# Minibinder substitutions against dTDP-4-dehydrorhamnose 3,5-epimerase

The target is a bacterial dTDP-4-dehydrorhamnose 3,5-epimerase.

Target sequence: MNVVRTELEGVVIIDPRVFGDARGFFFESYRADRYAAAGLPACFVQDNHSCSAAGTLRGLHYQLPHPQGKLIRVVRGSIFDVAVDIRKGSPTFGRWVGVVLSAENKRQLYVPPGFAHGFCVPAEASEMEYKCTDFYAPEHEHGIVWNDPTIGIAWPVAQPLLSEKDSAFGPLTPDRPDLPTYERADR

Starting binder sequence: SAYNPEKLAELIMFLIKLEAEVGKEIKNKEVKIEMMEELNVLLRDLVKLLKKGSMPPKEYRKLMKKTKEDLEKMKEKIKEKIKELKKAAQ

Here is the predicted structure of the unmutated complex.
Amino acid sequence: MNVVRTELEGVVIIDPRVFGDARGFFFESYRADRYAAAGLPACFVQDNHSCSAAGTLRGLHYQLPHPQGKLIRVVRGSIFDVAVDIRKGSPTFGRWVGVVLSAENKRQLYVPPGFAHGFCVPAEASEMEYKCTDFYAPEHEHGIVWNDPTIGIAWPVAQPLLSEKDSAFGPLTPDRPDLPTYERADR
Amino acid sequence: SAYNPEKLAELIMFLIKLEAEVGKEIKNKEVKIEMMEELNVLLRDLVKLLKKGSMPPKEYRKLMKKTKEDLEKMKEKIKEKIKELKKAAQ
């Protein structure tokens, strides 16, 4: 297992070790002890599975109260997966990281609480599976507009298919009342 | 700032297409895993290019050019491997 730290604190890429032969492949897609040693949370309470058509973009979403950490992987196809730091007062506020997750590369992204999450499906219908650190609470879902020019996400889809809800979100500004607050860890 | 999200999006799509081609065209599971690991090496340069304002504009443009060249080389390597595997199957 290879762990790649990103420029955003707590946003981590996991490259699992994959064993393959003529019959197929095997890898550990989650293992609590090794993932906790890599700095991921010890407990995930909900798993979600979705399928999205080519051209789909979903996000940028976050939940408050009851913020979620998400461990994301793709089981069919390929997505461009994105985390944005939305923590008020963060030294990396408004910065983003994106990574290609696919069934072929088996790569995973961990997006901690305090980050907005989104993805797009640039090539073919894709299925993703993700583990959450807290339960989905749709009444507490918030969003940032996917194409905020200040964030400047390099989406590989020019004209994405969006829900009405996702197309209607406002920009990220430090004055928004619905943002999590950055808390520096005590020494 | 040399950050160019349109050009970066092109490199991301390039990587996505290469991964899809490996997935579709390379049926040998061990070879497929090896090719995917080589594509993963290019991830490091892409991660650096995602960081807005992380380096001087000259260095950013140089890394962008290098990353594109490395993706082109990988494309040719994938084409040759596919040709070898098809020939071996006949």

All structures and changes in binding described here are computational predictions, not laboratory measurements.

## 1. Leu43→Asn and Lys51→Val

Together, Leu43→Asn and Lys51→Val are computed to be favorable relative to the starting binder. On binder helix 2, Leu43 lies against target Ile13 and Arg107, whereas Asn43 hydrogen-bonds to the target's Arg107 and Val100 backbone. Binder loop position 51 touches target Glu7 as either lysine or valine. Nearby, binder Asn40 rearranges its hydrogen bonds and binder Arg44 reaches target Val4.

An amide may suit the exposed target backbone better than a hydrocarbon, but neither substitution can be credited alone. Both enter the baseline, the best design so far.

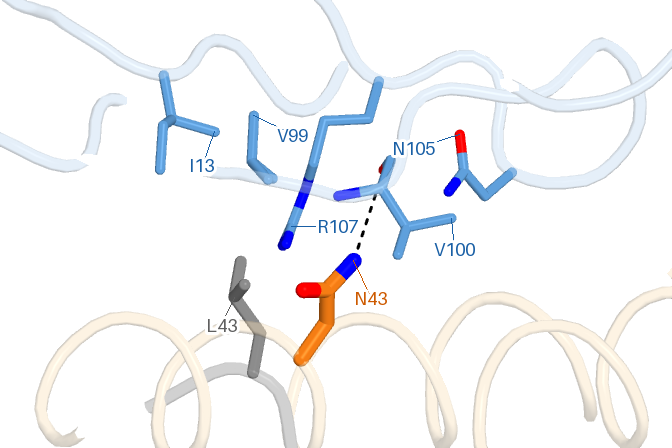
Leu43→Asn, with the old side chain in gray, the new one in orange, and target Ile13, Val99, Val100, Asn105 and Arg107 in blue. Throughout, dashed lines are the polar contacts of just the one model drawn; some don't hold up in repeat predictions, and the text doesn't count them.

## 2. Leu50→Ser

Leu50→Ser is expected to help greatly. The leucine, on helix 2, rests against target Phe80, Trp96 and Gly98. Serine sits against target Trp96 and Val97, hydrogen-bonds to the Gly98 backbone, and bonds to Trp96 through its own backbone. Binder Leu8 also gains contact with target Trp96, and the backbone of binder Lys52 bonds to target Arg95. A small polar residue probably lets this end of the helix settle onto the target strand. Ser50 joins the baseline.

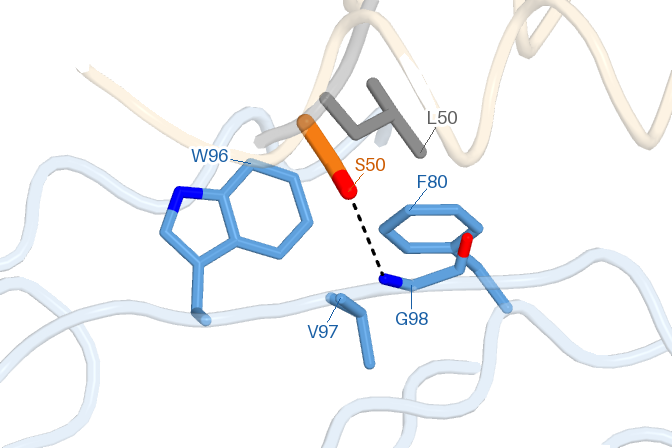
Leu50→Ser beside target Phe80, Trp96, Val97 and Gly98.

## 3. Ile16→Val and Ile33→Leu

Pairing Ile16→Val with Ile33→Leu is computed to be neutral. On helix 1, the shorter valine still reaches target Val100 and Pro122. On helix 2, Leu33 gives up the isoleucine's contact with target Val18 and finds no lasting replacement, which suggests that this contact contributes little. Neither substitution is kept.

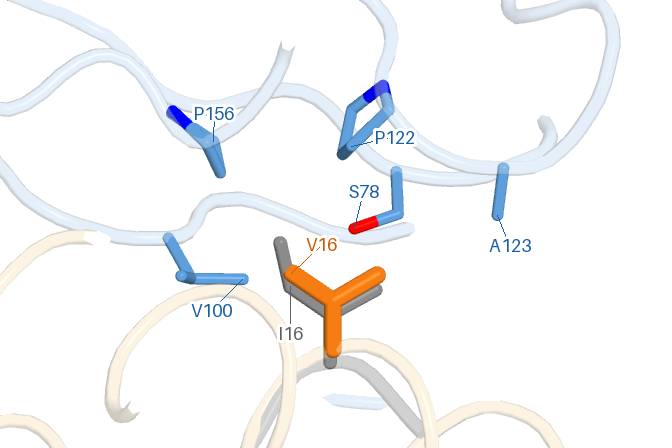
Ile16→Val near target Val100, Pro122 and Pro156.

## 4. Ile12→Val and Lys29→Met

Ile12→Val and Lys29→Met together are expected to make little difference. Binder Val12 retains the isoleucine's hydrophobic partners, target Phe80 and Pro156. Binder Lys29 touches target Asp21 and Gly24, while methionine shifts to Gly20, Gly24 and Phe25 in the same stretch. The contacts appear to be preserved or evenly traded, and the baseline stands.

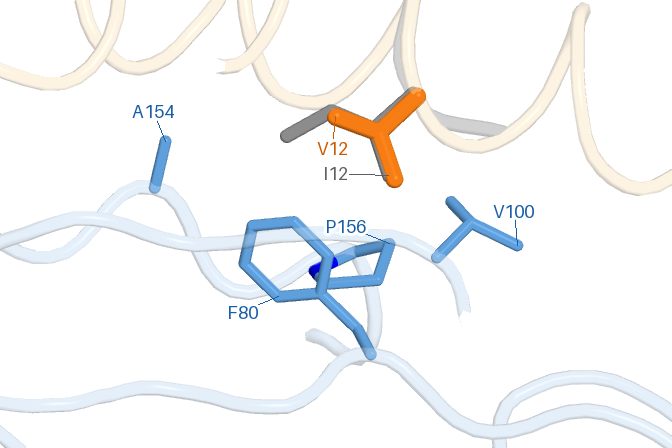
Ile12→Val among target Phe80, Val100, Ala154 and Pro156.

## 5. Met36→Ile

No appreciable change is predicted for Met36→Ile. Both side chains extend from helix 2 to lie against target loop residues Glu104 and Asn105. A branched hydrophobic residue seems to cover this surface about as well as a flexible one. The baseline keeps Met36.

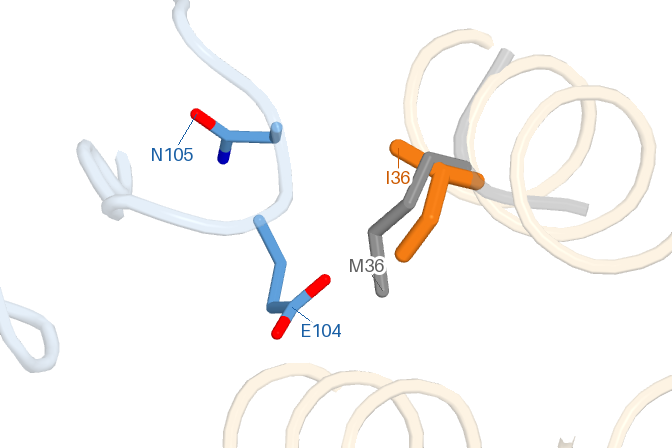
Met36→Ile next to target Glu104 and Asn105.

## 6. Gly23→Met

Gly23→Met is computed to be unfavorable. The glycine on helix 1 only grazes target Glu104, and methionine makes fuller contact with it. However, binder Lys32 loses its salt bridge to that glutamate, and binder Lys52 ends up near the similarly charged target Arg95. The added packing probably fails to repay these electrostatic costs, and Gly23 stays.

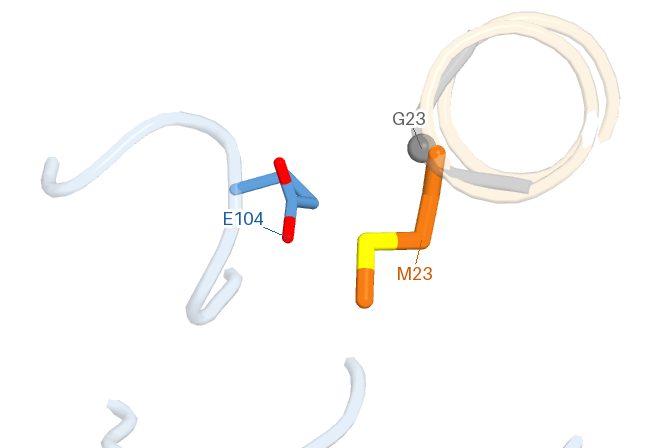
Gly23→Met beside target Glu104.

## 7. Pro5→Met

Pro5→Met is expected to hurt. Near the start of helix 1, proline touches target Ala154, while methionine spreads across target Gly152, Ile153 and Ala154. Meanwhile, binder Tyr3 loses its hydrogen bonds to the target's Trp96 and Gly152 backbone. The longer side chain may displace the tyrosine, or proline's rigidity may be what positions it. The substitution is dropped.

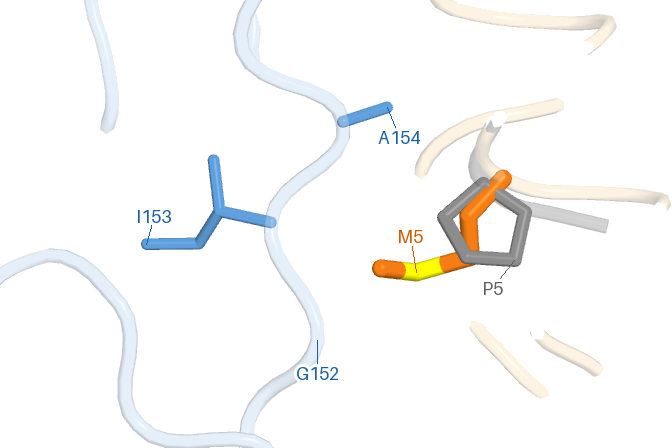
Pro5→Met alongside target Gly152, Ile153 and Ala154.

## 8. Ala9→Tyr

The design carrying Ala9→Tyr is computed to be strongly unfavorable. Alanine's methyl group on helix 1 meets target Ala154, whereas tyrosine lies against target Trp155 and Pro156. Some new contacts form elsewhere, but binder Pro5, Met13 and Ser50 lose touch with target Ala154, Pro122 and Val97, respectively. Such scattered changes suggest that the ring is too bulky and shifts the whole binder. Ala9 remains.

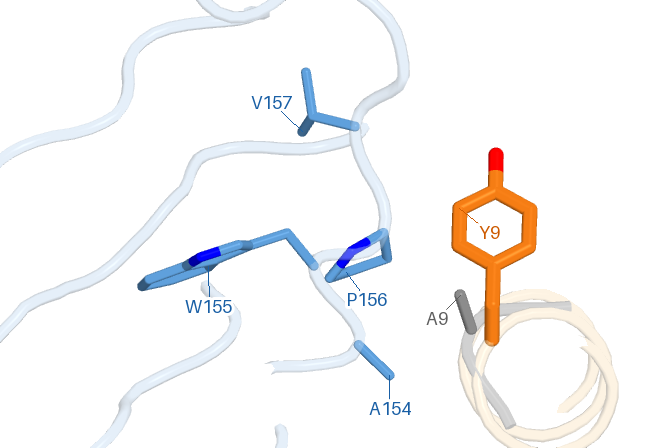
Ala9→Tyr with target Ala154, Trp155, Pro156 and Val157.

## 9. Arg44→Leu

Arg44→Leu is expected neither to help nor to hurt. This helix 2 position keeps its contact with target Val4, and leucine adds one with target Arg107. Removing the positive charge and adding nonpolar contact is apparently not enough to matter, so the baseline is unchanged.

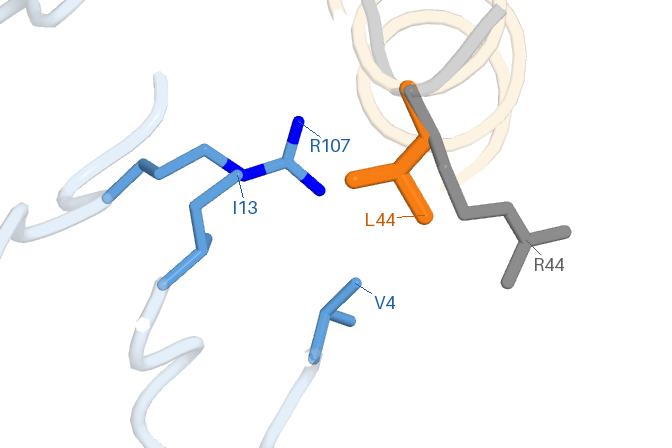
Arg44→Leu near target Val4, Ile13 and Arg107.

## 10. Ser50→Ala

The computed effect of Ser50→Ala is unfavorable. Alanine keeps the backbone hydrogen bond and the packing with target Trp96, but loses the contact with target Val97 and the bond to the target's Gly98 backbone. Because only a hydroxyl is removed, serine's advantage probably depends on that group as well as on small size. Ser50 is retained.

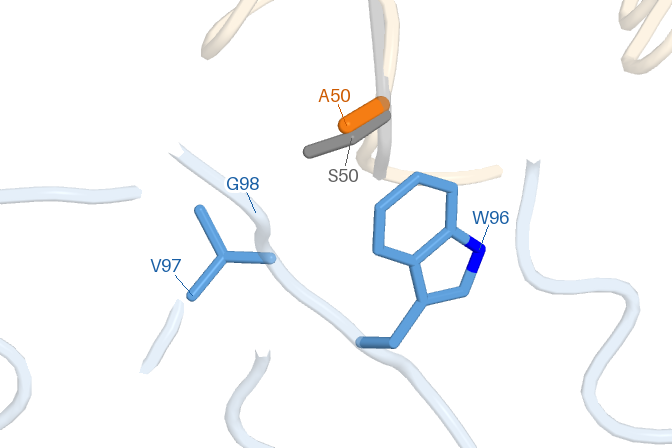
Ser50→Ala beside target Trp96, Val97 and Gly98.

## 11. Asn40→Asp

Asn40→Asp leaves predicted binding about the same. The asparagine on helix 2 rests against target Arg107. Aspartate adds a salt bridge to that arginine, but also puts negative charge close to target Asp15. Attraction and repulsion may cancel, and the substitution is not adopted.

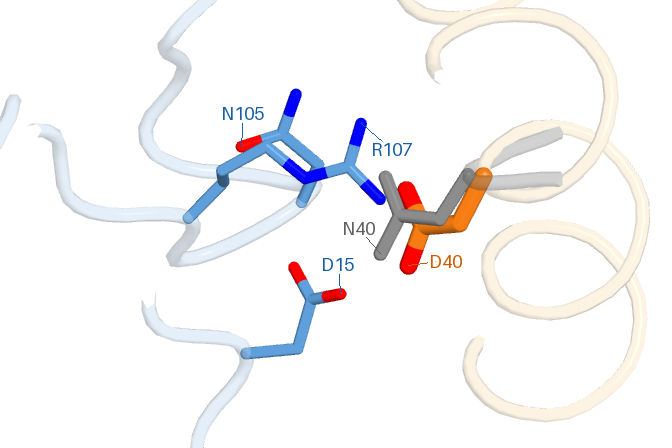
Asn40→Asp among target Asp15, Asn105 and Arg107.

## 12. Glu30→Arg

The charge reversal Glu30→Arg is computed to be neutral. The glutamate on helix 2 only brushes target Gly20 and Asp21, and arginine finds no stable partner. Binder Lys29 also loses contact with target Gly24, at no evident cost. This edge of the interface seems to matter little, and Glu30 stays.

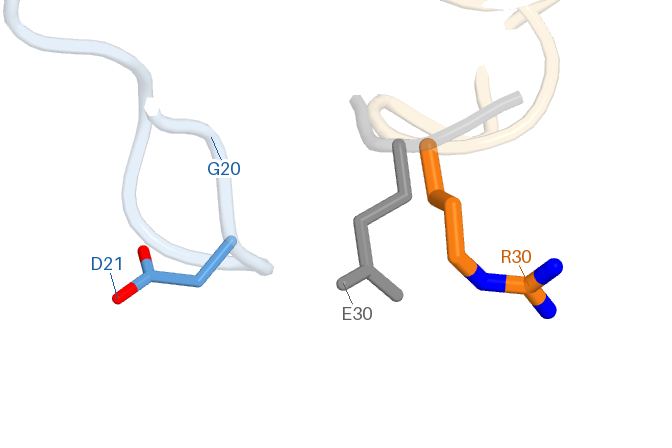
Glu30→Arg with target Gly20 and Asp21.

## 13. Asn43→Lys and Val51→Asp

Combining Asn43→Lys with Val51→Asp is expected to hurt badly. Binder Lys43 forfeits the hydrogen bond to the target's Val100 backbone and brings positive charge next to target Arg107. Binder Asp51 trades valine's contacts with target Glu7 and Val97 for a salt bridge to target Arg95. Binder Arg44 comes away from target Val4, and binder Val47 from target Ile13 and Val99.

Repulsion at position 43 could be lifting helix 2, although the effects of the two substitutions cannot be separated. Both are discarded.

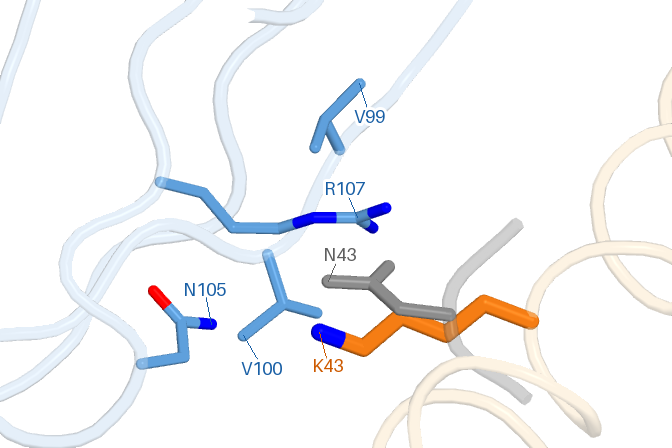
Asn43→Lys near target Val99, Val100, Asn105 and Arg107.

## 14. Glu30→Ser

Little change is expected from Glu30→Ser. Like arginine, serine gives up the glutamate's marginal contact with target Gly20 and Asp21 without gaining another. Acidic, basic and small polar residues all fare alike here, as would fit a position facing mostly solvent. The baseline stands.

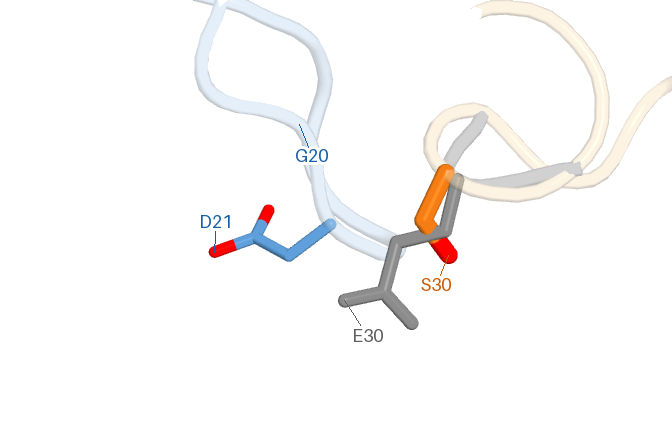
Glu30→Ser with target Gly20 and Asp21.

## 15. Arg44→Asp

Arg44→Asp is computed to be favorable. Aspartate preserves the contact with target Val4 and forms a salt bridge with target Arg107, although binder Asn43 no longer lies against that arginine. Since leucine at position 44 is neutral, the gain probably comes from supplying a complementary charge, beyond simply removing a positive one. Asp44 enters the baseline.

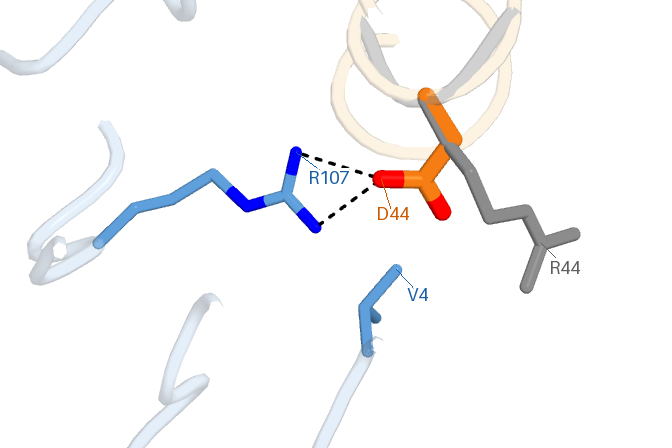
Arg44→Asp beside target Val4 and Arg107.

## 16. Asn43→Asp and Val51→Thr

With Asn43→Asp and Val51→Thr, predicted binding is essentially unchanged. Binder Asp43 keeps the hydrogen bond to the target's Val100 backbone and adds a salt bridge to target Arg107. Binder Thr51 still touches target Glu7 but loses target Val97. Another acid may add little when binder Asp44 already pairs with the arginine, or the substitutions may offset each other. Neither is carried forward.

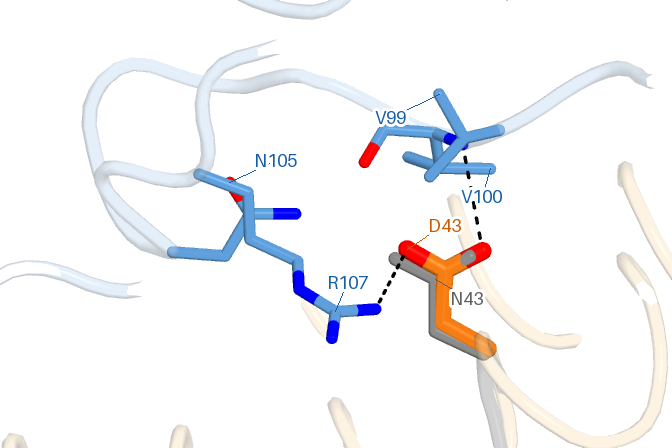
Asn43→Asp among target Val99, Val100, Asn105 and Arg107.

## 17. Ile16→Leu

Ile16→Leu is computed to be neutral. Leucine meets target Val100 and Pro122 just as isoleucine does, and binder Val47 picks up a contact with target Val97. Taken with design 3, this suggests that the site accepts several aliphatic shapes. Ile16 stays.

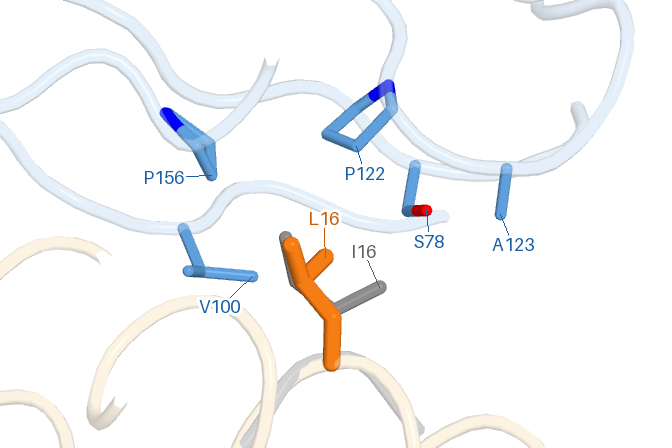
Ile16→Leu near target Val100, Pro122 and Pro156.

## The best design and what the predictions favor

Design 15 ranks highest, with predicted binding far better than that of the starting binder. It carries Leu43→Asn, Arg44→Asp, Leu50→Ser and Lys51→Val.

Final binder sequence: SAYNPEKLAELIMFLIKLEAEVGKEIKNKEVKIEMMEELNVLNDDLVKLSVKGSMPPKEYRKLMKKTKEDLEKMKEKIKEKIKELKKAAQ

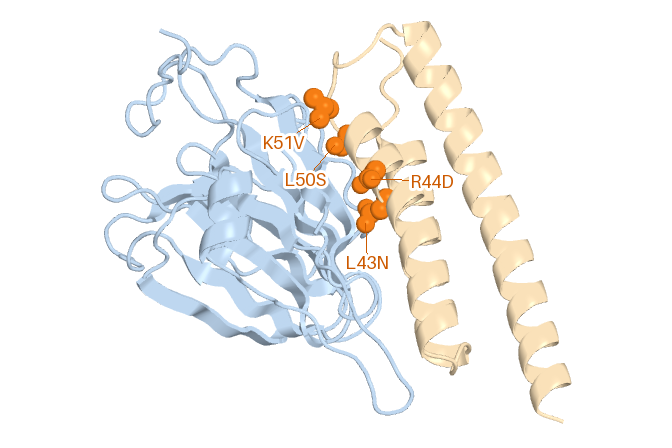
The whole final complex, with the target in pale blue, the binder in pale orange and the side chains that differ from the start as orange spheres.

On helix 1, the predictions favor nonpolar residues at binder positions 12, 13 and 16, covering target Phe80, Val100, Pro122 and Pro156, with some freedom of shape at 12 and 16. They prefer the binder's compact Pro5 and Ala9 against target Ala154. Hydrogen bonds flank this patch, from binder Tyr3 to target Trp96 and Gly152, and from binder Glu19 to target Ser102 and Asn105.

On helix 2, they favor short polar side chains that bond to the target's strand backbone: serine at 50 for target Gly98, and asparagine or aspartate at 43 for target Val100. They also favor an acid at 44 facing target Arg107, and an intact salt bridge from binder Lys32 to target Glu104. Valine or threonine appears acceptable at binder position 51, though neither is assessed alone.

The predictions argue against bulky residues at binder positions 5, 9 and 23, against losing the hydroxyl at 50, and against combining lysine at 43 with aspartate at 51. Substitutions around binder positions 29, 30 and 33 offer little. Across these designs, a larger side chain that adds contacts of its own is expected to hurt when it breaks established ones elsewhere.